The target is a HIT family protein from Fastidiosibacteraceae.

Target sequence: MTAFVLDKRLADSSSLIKDLGDVQLRLSNNALVTWFLIVPKVSVIEWFELDLEMQLRLNALINTLSRFLKEDLHVDKVNVATIGNVVSQMHIHVIGRKKDDFCWPDVVWGKSESQAYEAHQKDDLISSLLTLI

Starting nanobody, numbered sequentially along the chain: EVQLVESGGGVVQPGGSLRLSCAASGFELSILPMYWYRQAAGIERELIASINVLGDPEYVDSVKGRFTISRDNSENTMYLQMNSLRAEDTGLYYCASRGGRSYRSRSRGILYWGQGTLVTVSS

Folding the sequences together gives this model.
Amino acid sequence: MTAFVLDKRLADSSSLIKDLGDVQLRLSNNALVTWFLIVPKVSVIEWFELDLEMQLRLNALINTLSRFLKEDLHVDKVNVATIGNVVSQMHIHVIGRKKDDFCWPDVVWGKSESQAYEAHQKDDLISSLLTLI
Amino acid sequence: EVQLVESGGGVVQPGGSLRLSCAASGFELSILPMYWYRQAAGIERELIASINVLGDPEYVDSVKGRFTISRDNSENTMYLQMNSLRAEDTGLYYCASRGGRSYRSRSRGILYWGQGTLVTVSS
């Protein structure tokens, strides 16, 4: 069994929220929208290649994050996607969108705008989310 | 409205087994962490087992290996299988959850409790 190594580009662009053993939950460093990344510790690169048990575990996380975004952060929409055109390592985006965010109604992928989190802002967000996992 | 109802308590001899149930309504228990607490007479409730949103269990040392937490999402019910029961396991057993969600304050997480189910381990 090969040890999992997080792709450097994912590591450099996000902060760890929690390591759940077989899955890492991460927060994108771009604070312009609330942008979660779910990274299963797998070698396959496509959703359909995941075994059913992993798909169910990932679905549980997607739903927890989506509810947090909608109910706690009051976003207008949640965007969920797996892309992988640049970073092929399997990862799932779960993003809170507001009608007044920086690029509504466009998708956030491919945009160059970014803003760093203030440390207190990030800590509060992560602490709130961790009570739901 | 969030509601948790415990059942399955009773009187059992040392070394015996019981299975407790926690039926949830007003939310899907699979989307939140769930907890079992117990309270012996005259002392505070103590956390003894939990199950996270991925279904991974955790236990305190005093019950590890004897108790098993599980859930059945189709029945919206959580269970605690208690084996090798001891006199010190006697107490009121509660399930807990954050239920829907806290809508106030800077910190999340008012725990919602059931009314408890009594377990008596005695010869």

All structures and outcomes here are computed predictions, not measurements, and real binding may differ.

Does changing the binder's proline 33 to histidine reduce its affinity?

Result: Yes, predicted affinity falls sharply. In the parent, the best design so far, Pro33 of the CDR1 loop rests against target Leu132 and Ile133. The variant has no reliable pose, suggesting that this spot needs proline's compact, rigid ring.

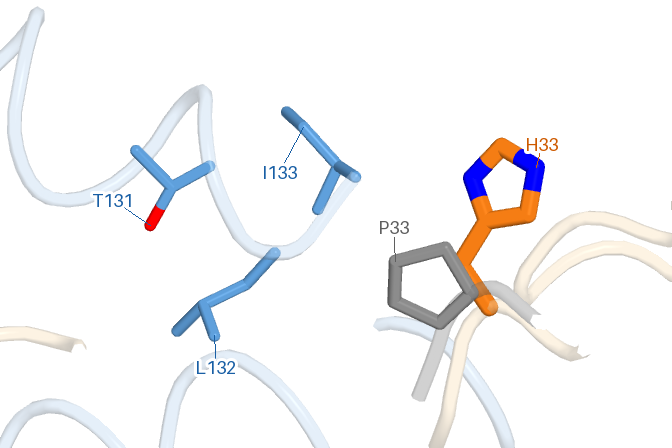
Proline 33 to histidine near target Thr131, Leu132 and Ile133, with the old side chain gray, the new one orange and target residues blue. These views use one predicted model apiece and draw its polar contacts as dashes; the discussion ignores those that don't recur across predictions.

Is leucine 54 to glutamine, with arginine 108 to proline, affinity-enhancing, affinity-reducing or neutral?

Result: Strongly affinity-reducing, as modelled. Leu54 in CDR2 touches target Leu20, Arg57 and Leu61, while Arg108 in CDR3 meets target Ser128 and Thr131. The variant cannot be placed with confidence. Lost hydrophobic contact or a kinked loop could be responsible.

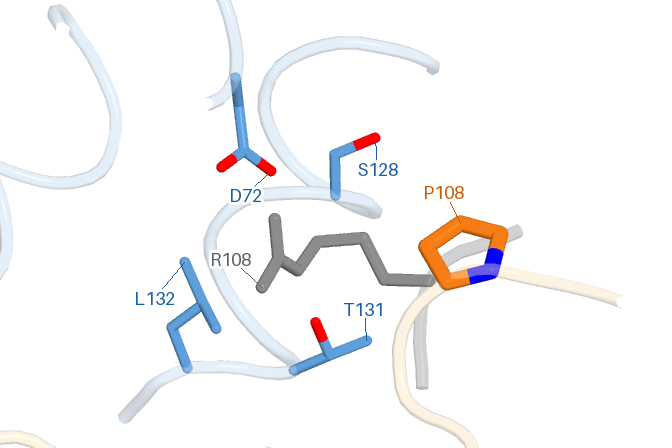
Arginine 108 to proline, overlaid on the parent's pose, near target Ser128 and Thr131.

What is the expected effect of isoleucine 31 to phenylalanine with proline 33 to alanine?

Result: Binding is expected to diminish greatly. The parent's Ile31, in CDR1, lies against target Arg67. No dependable pose emerges, which fits a need for Pro33, although the bulkier phenylalanine may contribute.

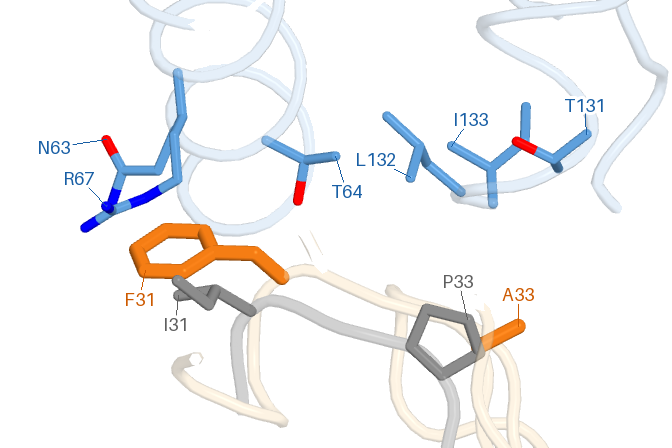
Isoleucine 31 to phenylalanine and proline 33 to alanine, near target Arg67, Leu132 and Ile133.

Does valine 53 to phenylalanine, with arginine 108 to histidine, leave binding better or worse?

Result: Neither; predicted binding is about equal. Val53 in CDR2 touches target Ile133, and phenylalanine also reaches target Leu20, Leu61 and Thr64. The pose shifts, bringing binder Tyr103 and Arg106 onto the target, but His108 makes no lasting contact and binder Leu54 leaves target Leu20. Gains and losses may cancel, and the parent stays.

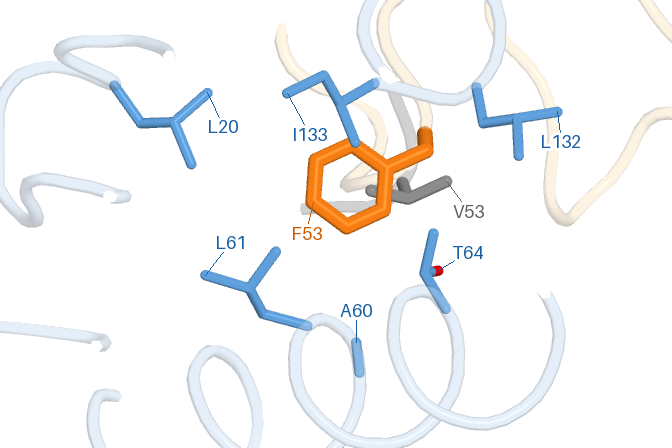
Valine 53 to phenylalanine, near target Leu20, Leu61, Thr64 and Ile133.

Would you expect arginine 98 to lysine to loosen the binder's hold?

Result: No, the modelled hold is essentially unchanged. Arg98 in CDR3 leans on target Thr131, which lysine only grazes. The binder shifts and its Val53 gains a backbone hydrogen bond with target Ile133, perhaps compensating. The substitution is not kept.

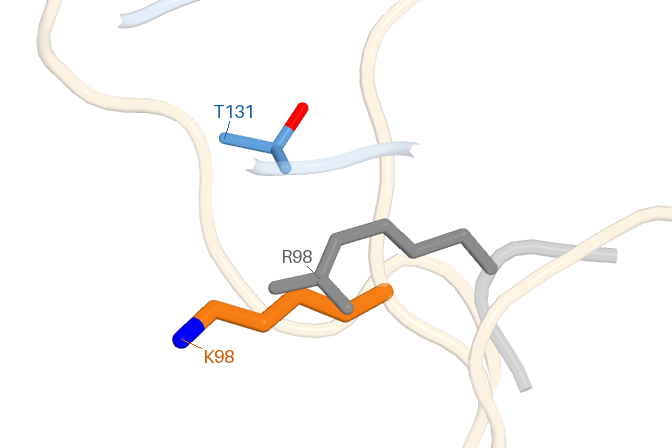
Arginine 98 to lysine, beside target Thr131.

Does the binder bind better with aspartate 56 to glutamine and arginine 108 to methionine?

Result: No, predicted binding is worse. Asp56 in CDR2 forms a salt bridge with target Arg57, which neutral glutamine cannot reproduce. The variant's pose is uncertain, and replacing Arg108 may also matter.

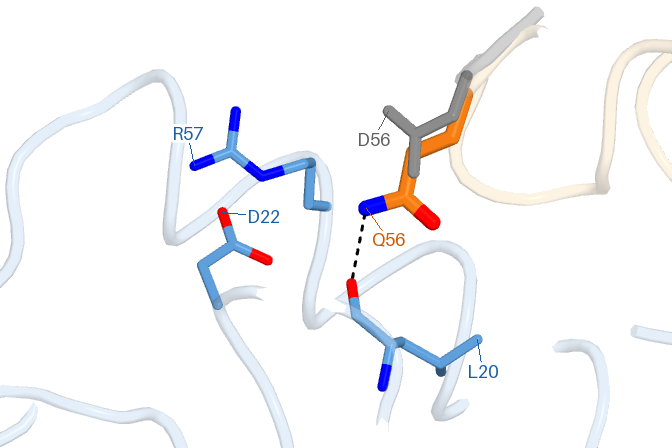
Aspartate 56 to glutamine, near target Leu20, Asp22 and Arg57.

Does leucine 29 to phenylalanine, with proline 33 to valine, reduce affinity?

Result: Yes, computed affinity drops steeply, with no convincing pose. Leu29 in CDR1 has no consistent target contact, so losing Pro33's fit against target Leu132 and Ile133 seems the likelier cause, though phenylalanine could disturb the loop.

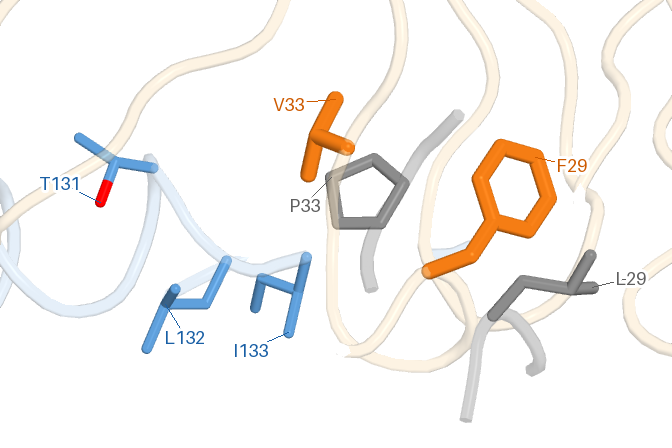
Leucine 29 to phenylalanine and proline 33 to valine, with target Thr131, Leu132 and Ile133.

How would you classify proline 33 to valine with valine 53 to isoleucine: affinity-enhancing, affinity-reducing or neutral?

Result: Affinity-reducing, by prediction. Both original residues contact target Ile133, and the variant has no well-defined placement. Both replacements are nonpolar, so shape seems to matter here as well as hydrophobicity.

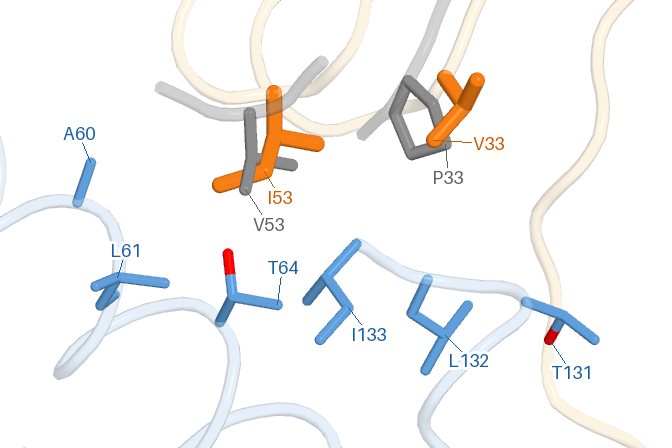
Proline 33 to valine and valine 53 to isoleucine, near target Leu61, Leu132 and Ile133.

Briefly, what should aspartate 56 to arginine, with arginine 101 to serine, do to binding?

Result: It is expected to diminish binding severely. No trustworthy pose remains. Reversing the charge opposite target Arg57 plausibly turns attraction into repulsion. Binder Arg101, in CDR3, has no stable target contact, but an indirect role is possible.

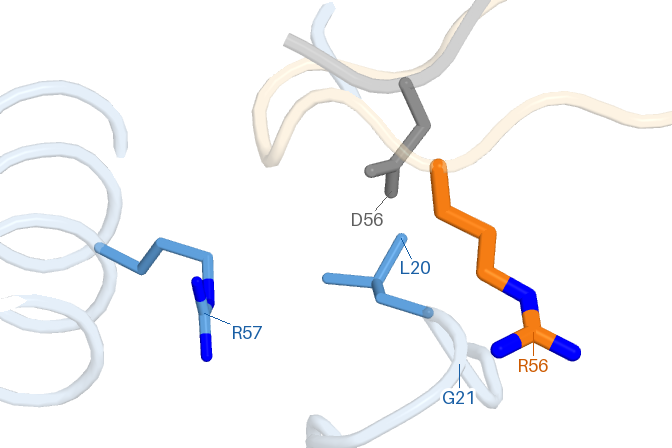
Aspartate 56 to arginine, near target Leu20, Gly21 and Arg57.

Is binding better or worse than the parent's with isoleucine 31 to arginine and arginine 98 to proline?

Result: Far better, as predicted, and this variant replaces the starting design as parent. Arg31 keeps the contact with target Arg67 despite their like charges, and Pro98 keeps that with target Thr131, so these contacts alone do not explain the gain.

The binder also repositions. Its Val53 makes a backbone hydrogen bond with target Ile133, Tyr103 meets target Ser128, and Arg106 forms a salt bridge with target Asp72, while Arg108 leaves target Thr131. Proline may reshape CDR3, but neither substitution is tested alone.

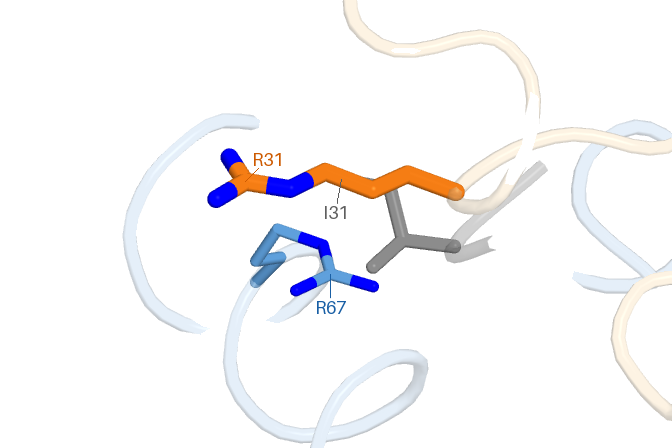
Isoleucine 31 to arginine, beside target Arg67.

Would leucine 32 to tyrosine loosen the binder's hold?

Result: No, the predicted hold tightens. Leu32 in CDR1 only brushes target Leu132, whereas tyrosine settles against it, probably because the broad ring reaches further. This variant becomes the parent.

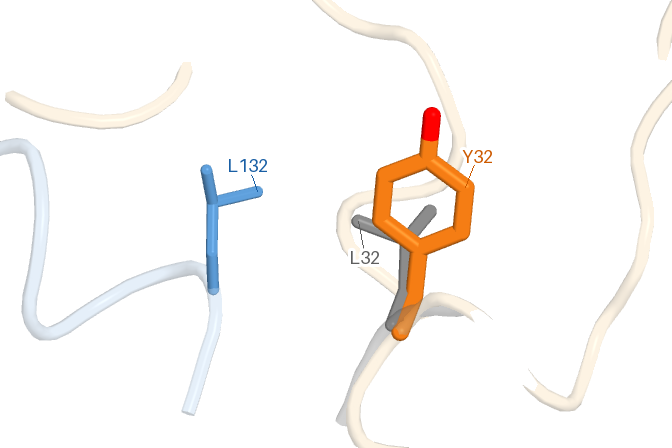
Leucine 32 to tyrosine, beside target Leu132.

Does the binder bind better with tyrosine 103 to arginine?

Result: No, modelled binding is worse. Tyr103 in CDR3 lies against target Phe68, Asp72, Leu73 and Ser128. Arginine retains only the Asp72 contact, and binder Arg106 loses a hydrogen bond to target Ser128. The added charge apparently fails to repay these losses.

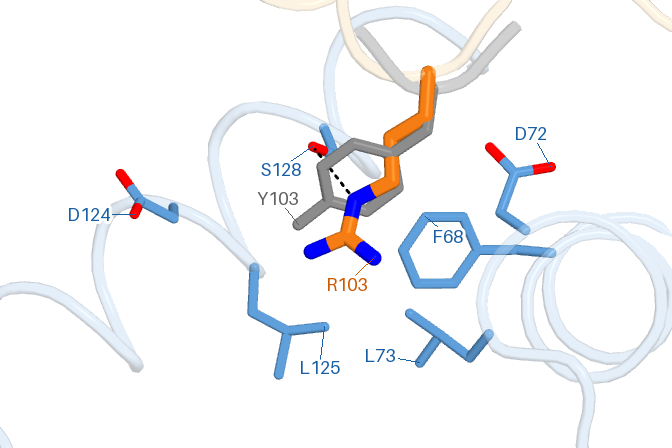
Tyrosine 103 to arginine, near target Phe68, Asp72, Leu73 and Ser128.

Does tyrosine 103 to arginine, with serine 107 to leucine, reduce affinity?

Result: No, predicted affinity rises, and both substitutions carry forward. Ser107 in CDR3 scarcely reaches target Ser128, while leucine sits against both Ser127 and Ser128. Binder Arg103 contacts target Asp72 and hydrogen-bonds to Ser128, although binder Arg106 again loses its bond there. Since Arg103 alone fares worse, leucine makes the difference in this pairing, perhaps by steadying the loop against the target helix.

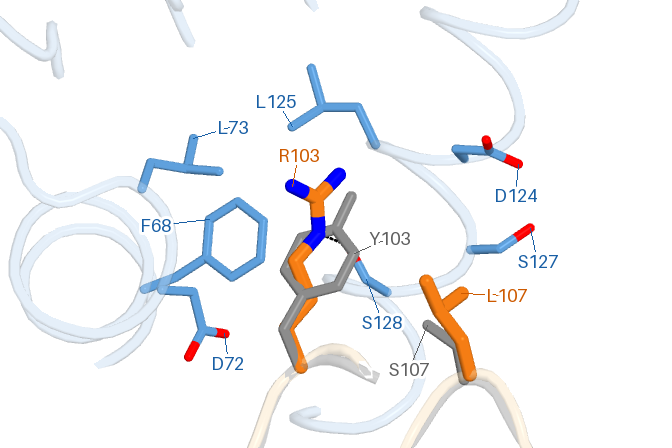
Tyrosine 103 to arginine and serine 107 to leucine, near target Asp72, Ser127 and Ser128.

Is tyrosine 32 to threonine, with arginine 103 to lysine, affinity-enhancing, affinity-reducing or neutral?

Result: Markedly affinity-reducing, as computed. Thr32 hardly reaches target Leu132, and Lys103 loses arginine's contacts with target Asp72 and Ser128. In the shifted pose, binder Arg106 leaves target Thr131 and Leu132. New salt bridges from binder Arg101 and Arg108 to target Asp72 seem insufficient to compensate.

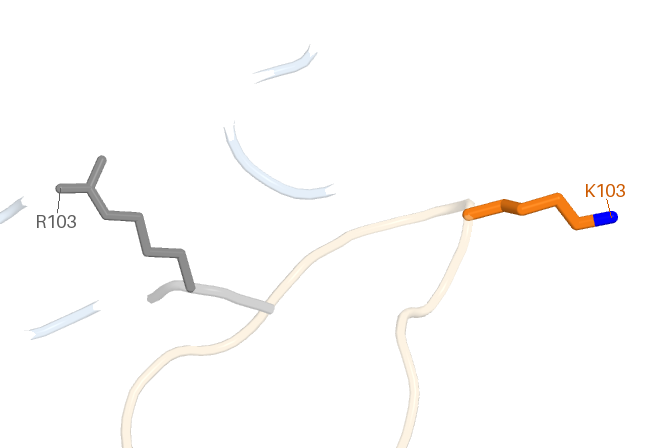
Arginine 103 to lysine, with the parent overlaid on the variant's pose.

What effect on binding would you expect from valine 53 to tryptophan?

Result: Binding is expected to weaken greatly. Tryptophan still touches target Ile133, adds target Leu20 and Leu61, and hydrogen-bonds to target Thr64. However, the backbone bond with Ile133 disappears, and binder Leu54 loses target Leu20. Phenylalanine is tolerated in an earlier pairing whose parent lacks that backbone bond, so the cost may reflect the broken bond or tryptophan's greater bulk.

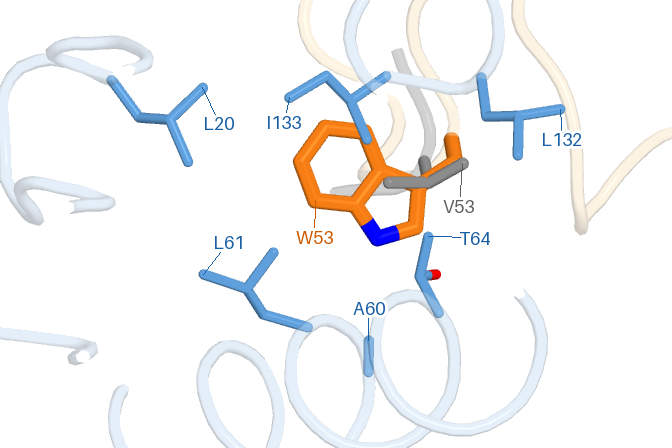
Valine 53 to tryptophan, near target Leu20, Leu61, Thr64 and Ile133.

The best design overall carries Arg31, Tyr32, Pro98, Arg103 and Leu107. Its interface is confidently modelled, and it is predicted to bind far better than the start.

Final sequence: EVQLVESGGGVVQPGGSLRLSCAASGFELSRYPMYWYRQAAGIERELIASINVLGDPEYVDSVKGRFTISRDNSENTMYLQMNSLRAEDTGLYYCASPGGRSRRSRLRGILYWGQGTLVTVSS

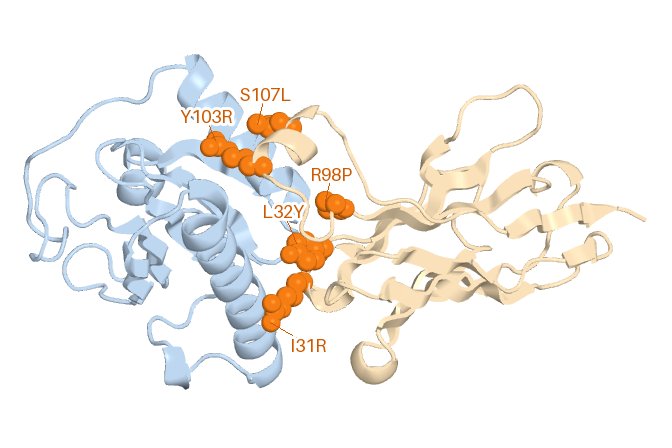
The final complex, with the target pale blue, the binder pale orange and side chains that differ from the start as orange spheres.

Against this target, the predictions favor a binder that covers the end of the target chain: an aromatic Tyr32 on Leu132, a rigid Pro33 on Leu132 and Ile133, and a compact Val53 whose backbone bonds to Ile133. Nearby, they favor keeping hydrophobic Leu54 against target Leu20 and Leu61, and acidic Asp56 opposite target Arg57. Binder Arg31 and Pro98 are favored as a pair. In CDR3, Arg106 supplies a salt bridge to target Asp72, while Arg103 is favored when nonpolar Leu107 accompanies it beside target Ser128.

The predictions argue against tryptophan at binder position 53 and, on the evidence of paired substitutions, against removing the negative charge at 56 or shortening residues 32 and 103 together. Every variant lacking Pro33 is predicted to bind worse.